The starting design, a 67-residue minibinder, sat with its strand paired alongside a strand of the bacterial CRISPR-associated endoribonuclease Cas2.

Target: MSDPRRRYLVCYDIANPKRLRQVAKLLESYGTRLQYSVFECPLDDLRLEQAKADLRDTINADQDQVLFVSLGPEANDATLIIATLGLPYTVRSRVTII

Starting design: MTPVERVASMQRKIARAEREDPHIIVIDLTRREAALFVVANSRYGIREAIRKPLTDEEIREIAREAQ

The predicted pose of the binder on its target:
């Protein structure tokens, strides 16, 4: 059996709007957005290292930060785990161009 | 373990991981630590959630919200 996938919350703070869009697009290939700057990504070890490498190629090390929080094996019910953590479904308040 | 101790444990784990890569941090939090982190991140943003020296009362408030 291949390495089991673990569920990660991927939280980020990106200082530049272009890089912010790039990071969000990148993370959409790895998982599902839960909040404006938070994704849930099921990753095995190989995919985790791939995601980290892609982010290093995208972020500005002086201005940006990304945090991966392991929530344990993916086999656990993701919906129940997220609800148990008390994560709000936050309709992101978007400052659109007004 | 108390909420105060749990936040301290969380912040120690983050500080250790930051020494390896301060920009892409990978940590393994217990379920209760993760809940506290999520509330702190929502309130303060990622940089403050991992570094802010929270008072005991701030931590208890975060813990109440995380329940």
């Amino acid at each position: 059996m291949s390495d089991p996938r673990r569920r990660y919350l991927v939280c980020y703070d990106i200082a530049n709007p272009k890089r912010l869009r790039q990071v969000a697009k990148l993370l959409e290939s790895y998982g599902t957005r839960l909040q404006y700057s938070v994704f849930e990504c099921p990753l095995d070890d190989l995919r985790l290292e791939q995601a980290k490498a892609d982010l290093r190629d995208t972020i500005n090390a002086d201005q940006d930060q990304v945090l991966f929080v392991s929530l344990g094996p993916e086999a656990n019910d993701a919906t129940l785990i997220i609800a148990t953590l008390g994560l709000p479904y936050t309709v992101r308040s978007r400052v659109t161009i007004i | 373990m108390t909420p105060v101790e749990r936040v301290a444990s969380m912040q120690r784990k983050i500080a250790r991981a930051e020494r390896e890569d301060p920009h892409i941090i990978v940590i393994d939090l217990t379920r209760r630590e993760a809940a506290l982190f999520v509330v702190a991140n929502s309130r303060y943003g990622i940089r403050e959630a991992i570094r802010k020296p929270l008072t005991d009362e701030e931590i208890r408030e975060i813990a109440r919200e995380a329940q």

Binder residues 23, 25 and 27 made backbone hydrogen bonds to target Val66, Phe68 and Ser70, while the binder's second and third helices covered target Cys11 and Leu67. All structures and binding effects described here were computed, not measured.

## Mutant 1: Leu29→Val

Binder Leu29, just past the strand, rested on target Val69. With valine in its place, predicted binding was far looser. No reliable pose emerged; the shorter side chain may have failed to reach Val69.

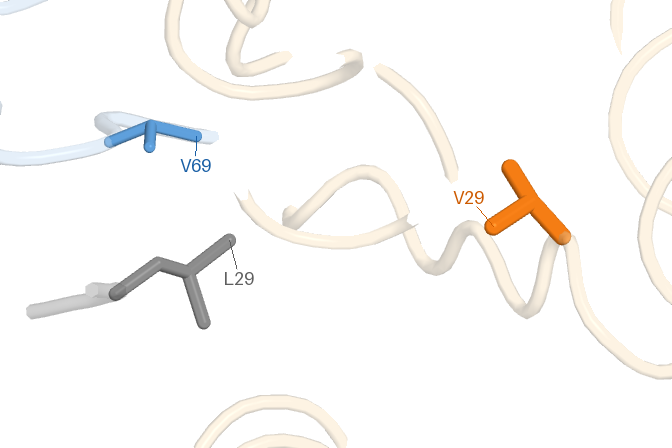
Leu29→Val overlaid on the earlier pose by target Val69, with the old side chain gray, the new orange and target residues blue. The close-ups each come from a single predicted structure, whose polar contacts are dashed; the discussion ignores those that don't recur across predictions.

## Mutant 2: Asp21→Trp + Ile25→Val

In the binder, loop residue Asp21 formed a salt bridge with target Arg56, and strand residue Ile25 touched target Gln65 and Leu67. Against the start, this mutant was predicted to bind far more weakly. It could not be placed reliably, perhaps through lost charge pairing, reduced packing or both.

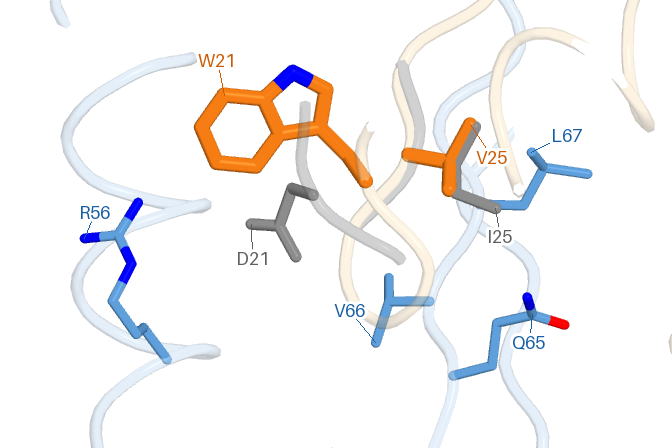
Asp21→Trp + Ile25→Val with target Arg56, Gln65, Val66 and Leu67.

## Mutant 3: His23→Ser + Asp28→Glu

Binder loop residue His23 touched target Ala61 and hydrogen-bonded to its backbone; Asp28, ending the strand, paired with target Arg6 and touched Ser70. The computed outcome was positive, and this became the working design. Ser23 lost the Ala61 hydrogen bond, Glu28 kept both contacts, and binder Leu29 gained a backbone bond to target Ser70. Longer strand pairing may explain the gain, though neither mutation was tested alone.

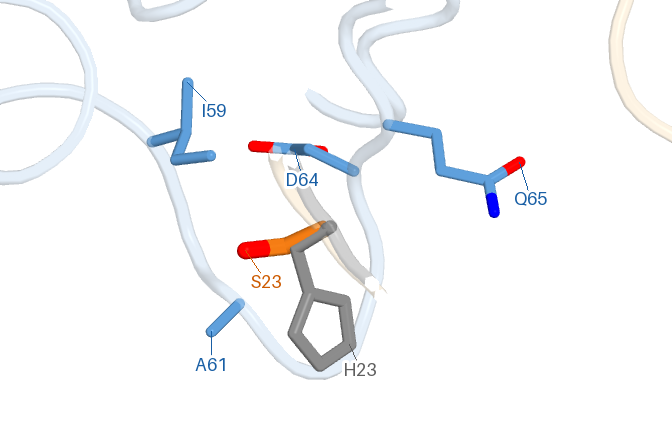
His23→Ser with target Ile59, Ala61, Asp64 and Gln65.

## Mutant 4: Ile27→Thr

The binder strand's Ile27 lay against target Leu67 and Val69. With threonine present, modelled binding appeared greatly diminished. There was no dependable pose, possibly because a smaller, polar residue covered this hydrophobic patch poorly in this background.

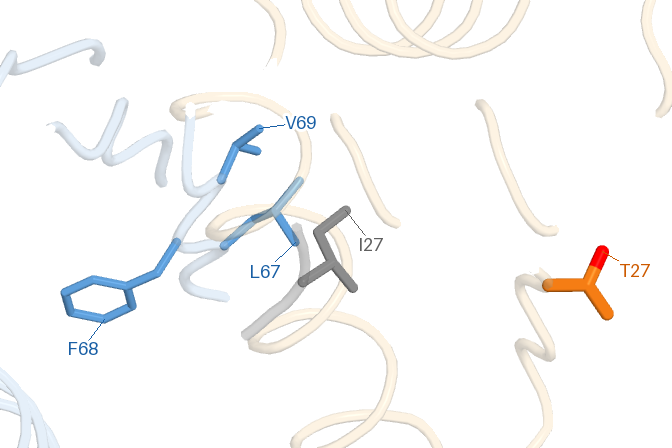
Ile27→Thr overlaid on the earlier pose, with target Leu67, Phe68 and Val69.

## Mutant 5: Ile27→Phe + Arg47→Thr

Binder Ile27 covered that same patch, while third-helix Arg47 paired with target Asp13 and bonded to the Gln63 backbone. The mutations appeared to impair predicted binding severely. No convincing complex formed; ring crowding or the missing salt bridge could have been responsible.

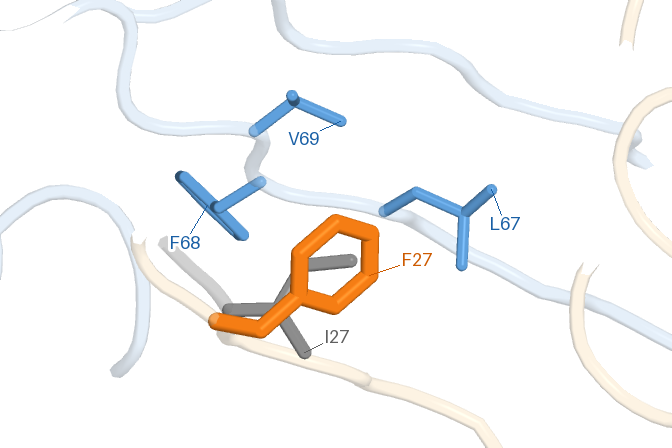
Ile27→Phe with target Leu67, Phe68 and Val69.

## Mutant 6: Met10→Phe + Ala17→Gly

Neither residue, both in the binder's first helix, touched the target steadily. Once they were replaced, predicted binding was far looser. The pose was uncertain, and contacts offered no explanation, although glycine can destabilize helices.

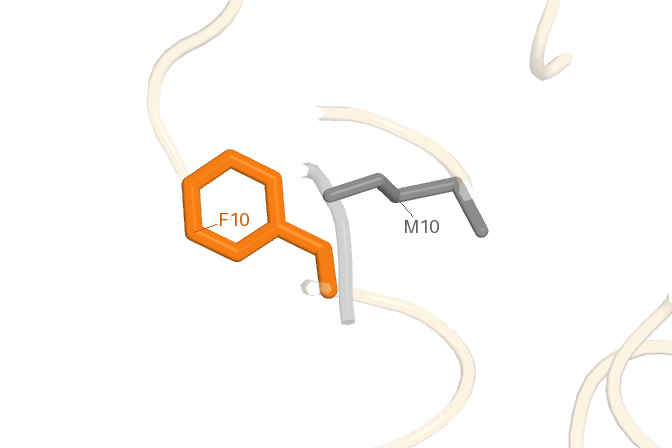
Met10→Phe, with no target residue near enough to draw.

## Mutant 7: Ile46→Leu

Ile46, in the binder's third helix, touched target Cys11, Asp13 and Leu67. Versus the working design, the mutant was predicted to bind far tighter, and it was carried forward. Leucine kept those contacts and added target Tyr12 and Gln65. Branching farther from the backbone probably fitted this surface better, and leucine also suits helices.

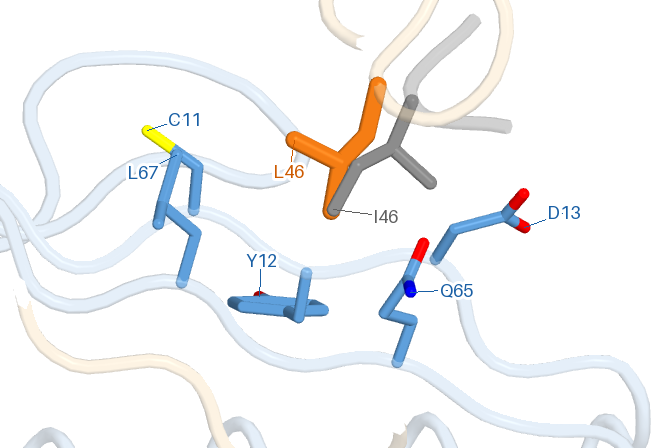
Ile46→Leu with target Cys11, Tyr12, Asp13, Gln65 and Leu67.

## Mutant 8: Val38→Arg + Arg51→Asp

The binder's second-helix Val38 touched target Leu85, and its third-helix Arg51 grazed target Gln65. The computed outcome was strongly negative. Arg38 met target Leu87 instead, Asp51 had no lasting contact, and binder Phe37 left target Val69. Placing a charge among leucines may have contributed.

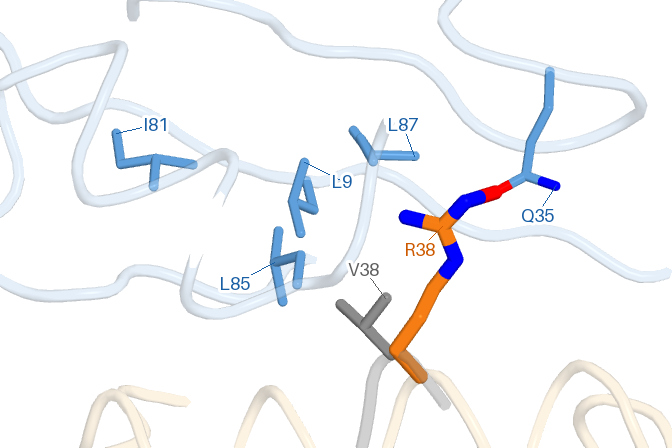
Val38→Arg with target Leu9, Gln35, Ile81, Leu85 and Leu87.

## Mutant 9: Ile24→Tyr + Arg47→Asn

Binder strand residue Ile24 nestled among target Lys52, Leu55, Arg56, Ile59 and Phe68; binder Arg47 paired with target Asp13. With both mutations present, modelled binding appeared much diminished. No trustworthy pose remained. Tyrosine may have overfilled the pocket, and asparagine could not supply a salt bridge.

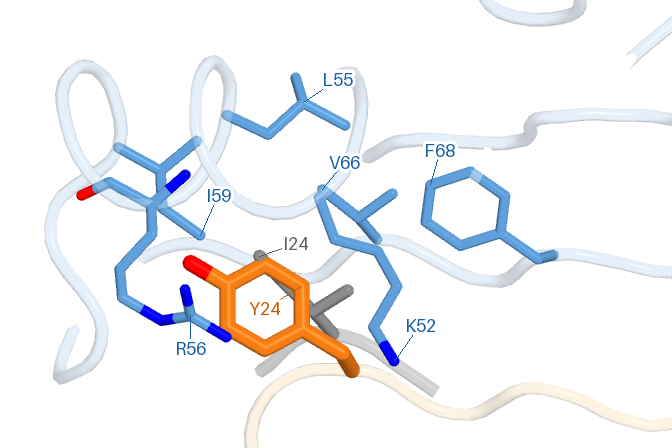
Ile24→Tyr with target Lys52, Leu55, Arg56, Ile59 and Phe68.

## Mutant 10: Pro22→Asn + Val26→Glu

The backbone of binder loop residue Pro22 bonded to target Gln65, and strand residue Val26 touched target Lys52 and Phe68. The pair appeared to leave predicted binding about unchanged and was not kept. Those contacts persisted, but binder Phe37 left target Val69. Glu26 gained a salt bridge to Lys52, perhaps offset by repulsion from nearby target Glu49.

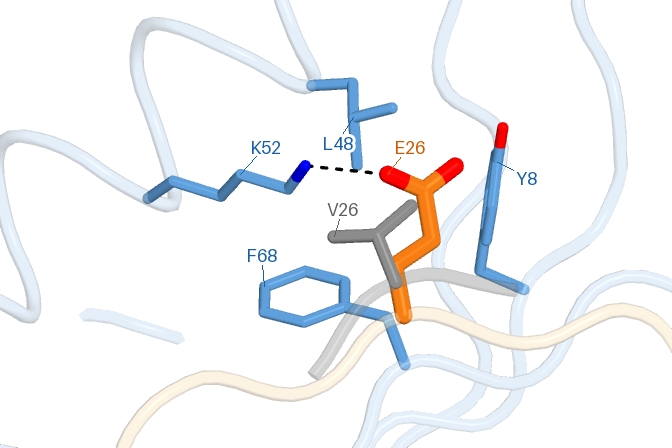
Val26→Glu with target Tyr8, Leu48, Lys52 and Phe68.

## Mutant 11: Ile27→Thr

Binder Ile27 still touched target Leu67 and Val69, now in a design carrying Leu46. Once threonine replaced it, predicted binding was far looser. Again no pose was dependable, suggesting that Leu46 could not make up for the change.

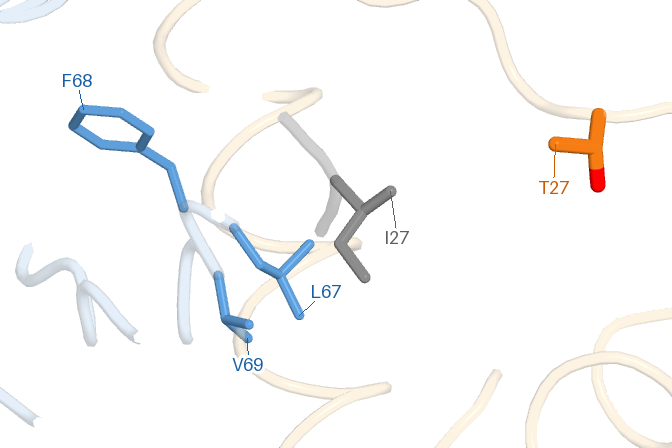
Ile27→Thr superimposed on the earlier pose beside target Leu67, Phe68 and Val69.

## Mutant 12: Ser42→Arg

Ser42, in the binder's second helix, brushed target Gln35. Mutant and working design were predicted to bind about equally, so serine stayed. Arginine only skimmed target Gln35 and Gly86, apparently finding no acidic partner.

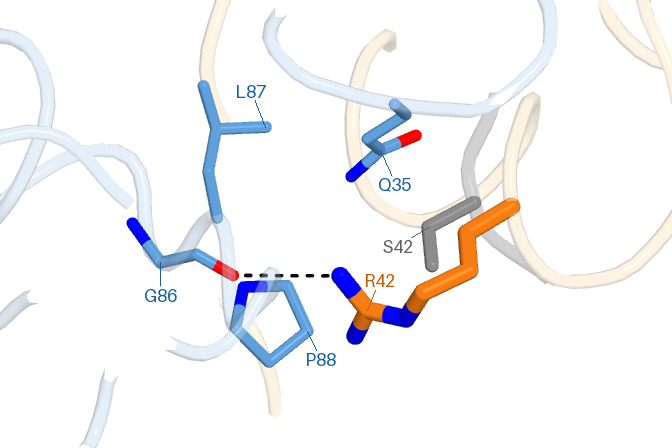
Ser42→Arg with target Gln35, Gly86, Leu87 and Pro88.

## Mutant 13: Ile25→Thr + Arg31→Leu

Binder Ile25 touched target Gln65 and Leu67 within the strand pairing, and second-helix Arg31 lay against target Asp77. The computed outcome was strongly negative. Neither replacement held a steady contact, binder Pro22 lost target Gln65, and binder Ile27 lost target Leu67. The strand had probably slipped, though either mutation could have caused it.

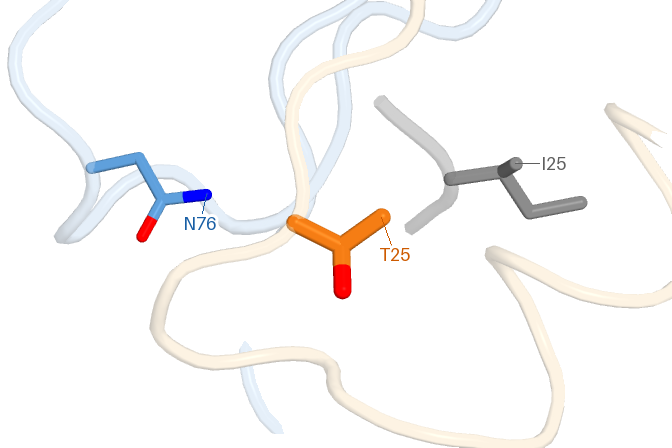
Ile25→Thr with target Asn76, the old binder overlaid on the new pose.

## Mutant 14: Ile24→Val + Ile50→Leu

Binder Ile24 filled the pocket between the target's helix and strand, while third-helix Ile50 grazed target Gln65. With these mutations, modelled binding appeared sharply diminished. Val24 no longer reached target Leu55 or Ile59, and Leu50 only brushed target Gln65 and Leu67. An underfilled pocket was a plausible cause, but was not tested separately.

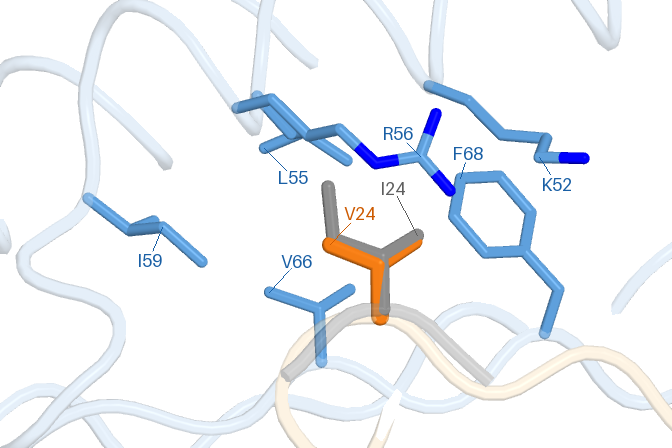
Ile24→Val with target Lys52, Leu55, Arg56, Ile59 and Phe68.

## Mutant 15: Ile27→Thr + Ser42→Arg

Binder Ile27 rested on target Leu67 and Val69, and binder Ser42 brushed target Gln35. Together the mutations appeared to improve predicted binding, and both entered the working design. Thr27 kept its backbone bonds but lost its packing, Arg42 skimmed target Gln35 and Gly86, and binder Phe37 left Val69. These contacts did not explain the gain. Separately, on the same background, threonine had fared far worse and arginine had been neutral.

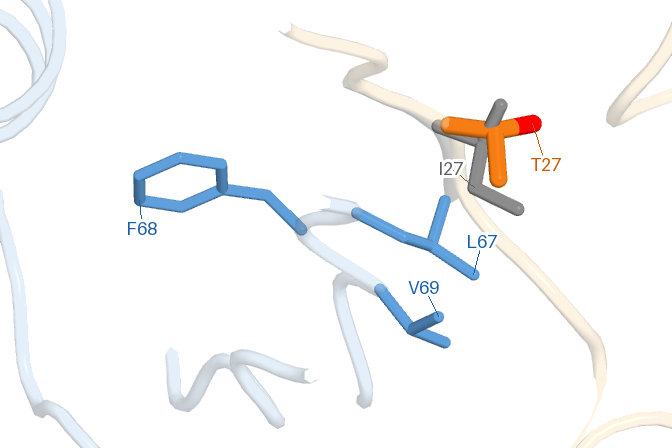
Ile27→Thr with target Leu67, Phe68 and Val69.

## Mutant 16: Asp21→Ser

Binder Asp21 paired with target Arg56. With serine there, the binder was predicted to bind much as before, and aspartate stayed. The salt bridge vanished, binder Ile14 reached target Leu67, and binder Ala35 replaced Val38 against target Leu85. The bridge seemed dispensable here, so its loss alone probably did not explain mutant 2.

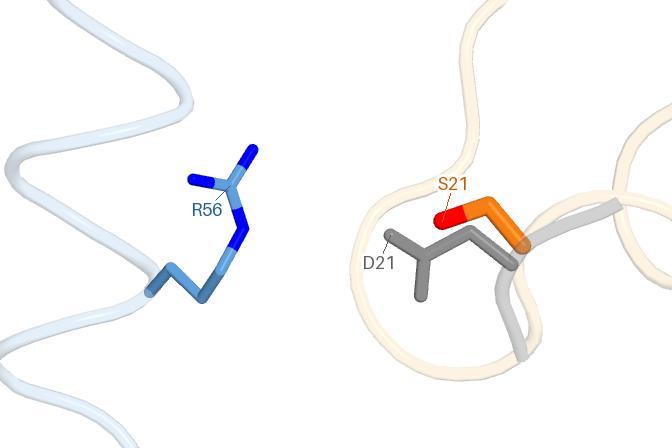
Asp21→Ser with target Arg56.

## Mutant 17: Met10→Ala

Binder Met10 had no lasting target contact. Alanine appeared to have little effect on predicted binding and was not kept. Binder Ile14 gained target Leu67, while binder Phe37 lost target Cys11. Methionine seemed unnecessary, which pointed to phenylalanine's bulk or the glycine in mutant 6.

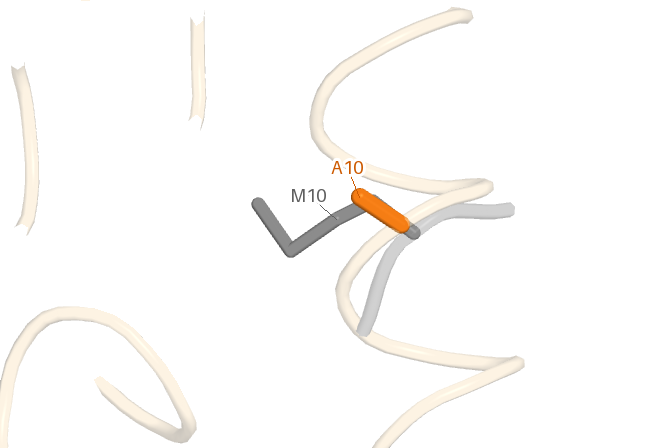
Met10→Ala, with no target residue within drawing range.

## The resulting design

The best design was mutant 15, carrying His23→Ser + Ile27→Thr + Asp28→Glu + Ser42→Arg + Ile46→Leu. It was predicted to bind far better than the start, with a confidently modelled interface.

Final design: MTPVERVASMQRKIARAEREDPSIIVTELTRREAALFVVANRRYGLREAIRKPLTDEEIREIAREAQ

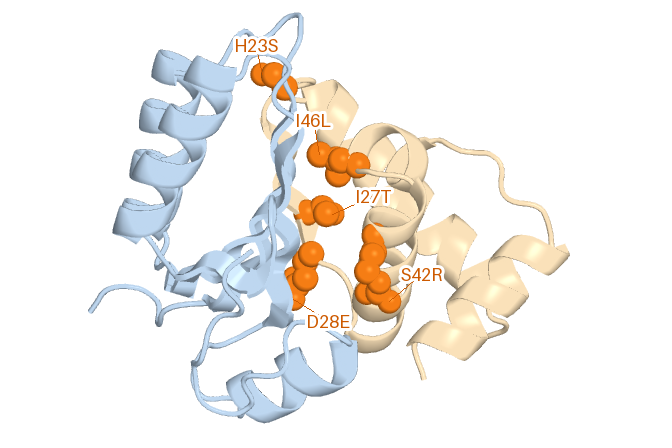
The final complex, with the target pale blue, the binder pale orange and side chains differing from the start as orange spheres.

The predictions favored a binder backbone paired along target Val66, Phe68 and Ser70, supported by aliphatic side chains: Ile24 in the pocket by target Leu55 and Ile59, Ile25 on target Leu67, Leu29 on target Val69 and Val38 on target Leu85. Leucine at binder position 46, over target Cys11 and Tyr12, gave the clearest single gain. The favored design also had a small Ser23, an acidic Glu28 facing target Arg6 and a basic Arg47 facing target Asp13, though none was tested alone.

The predictions disfavored shortening binder Leu29, and accepted Thr27 only alongside Arg42. On the less certain evidence of paired mutations, they also argued against resizing Ile24, shrinking Ile25, placing an aromatic ring at 27, adding charge at 38 or removing it at 47.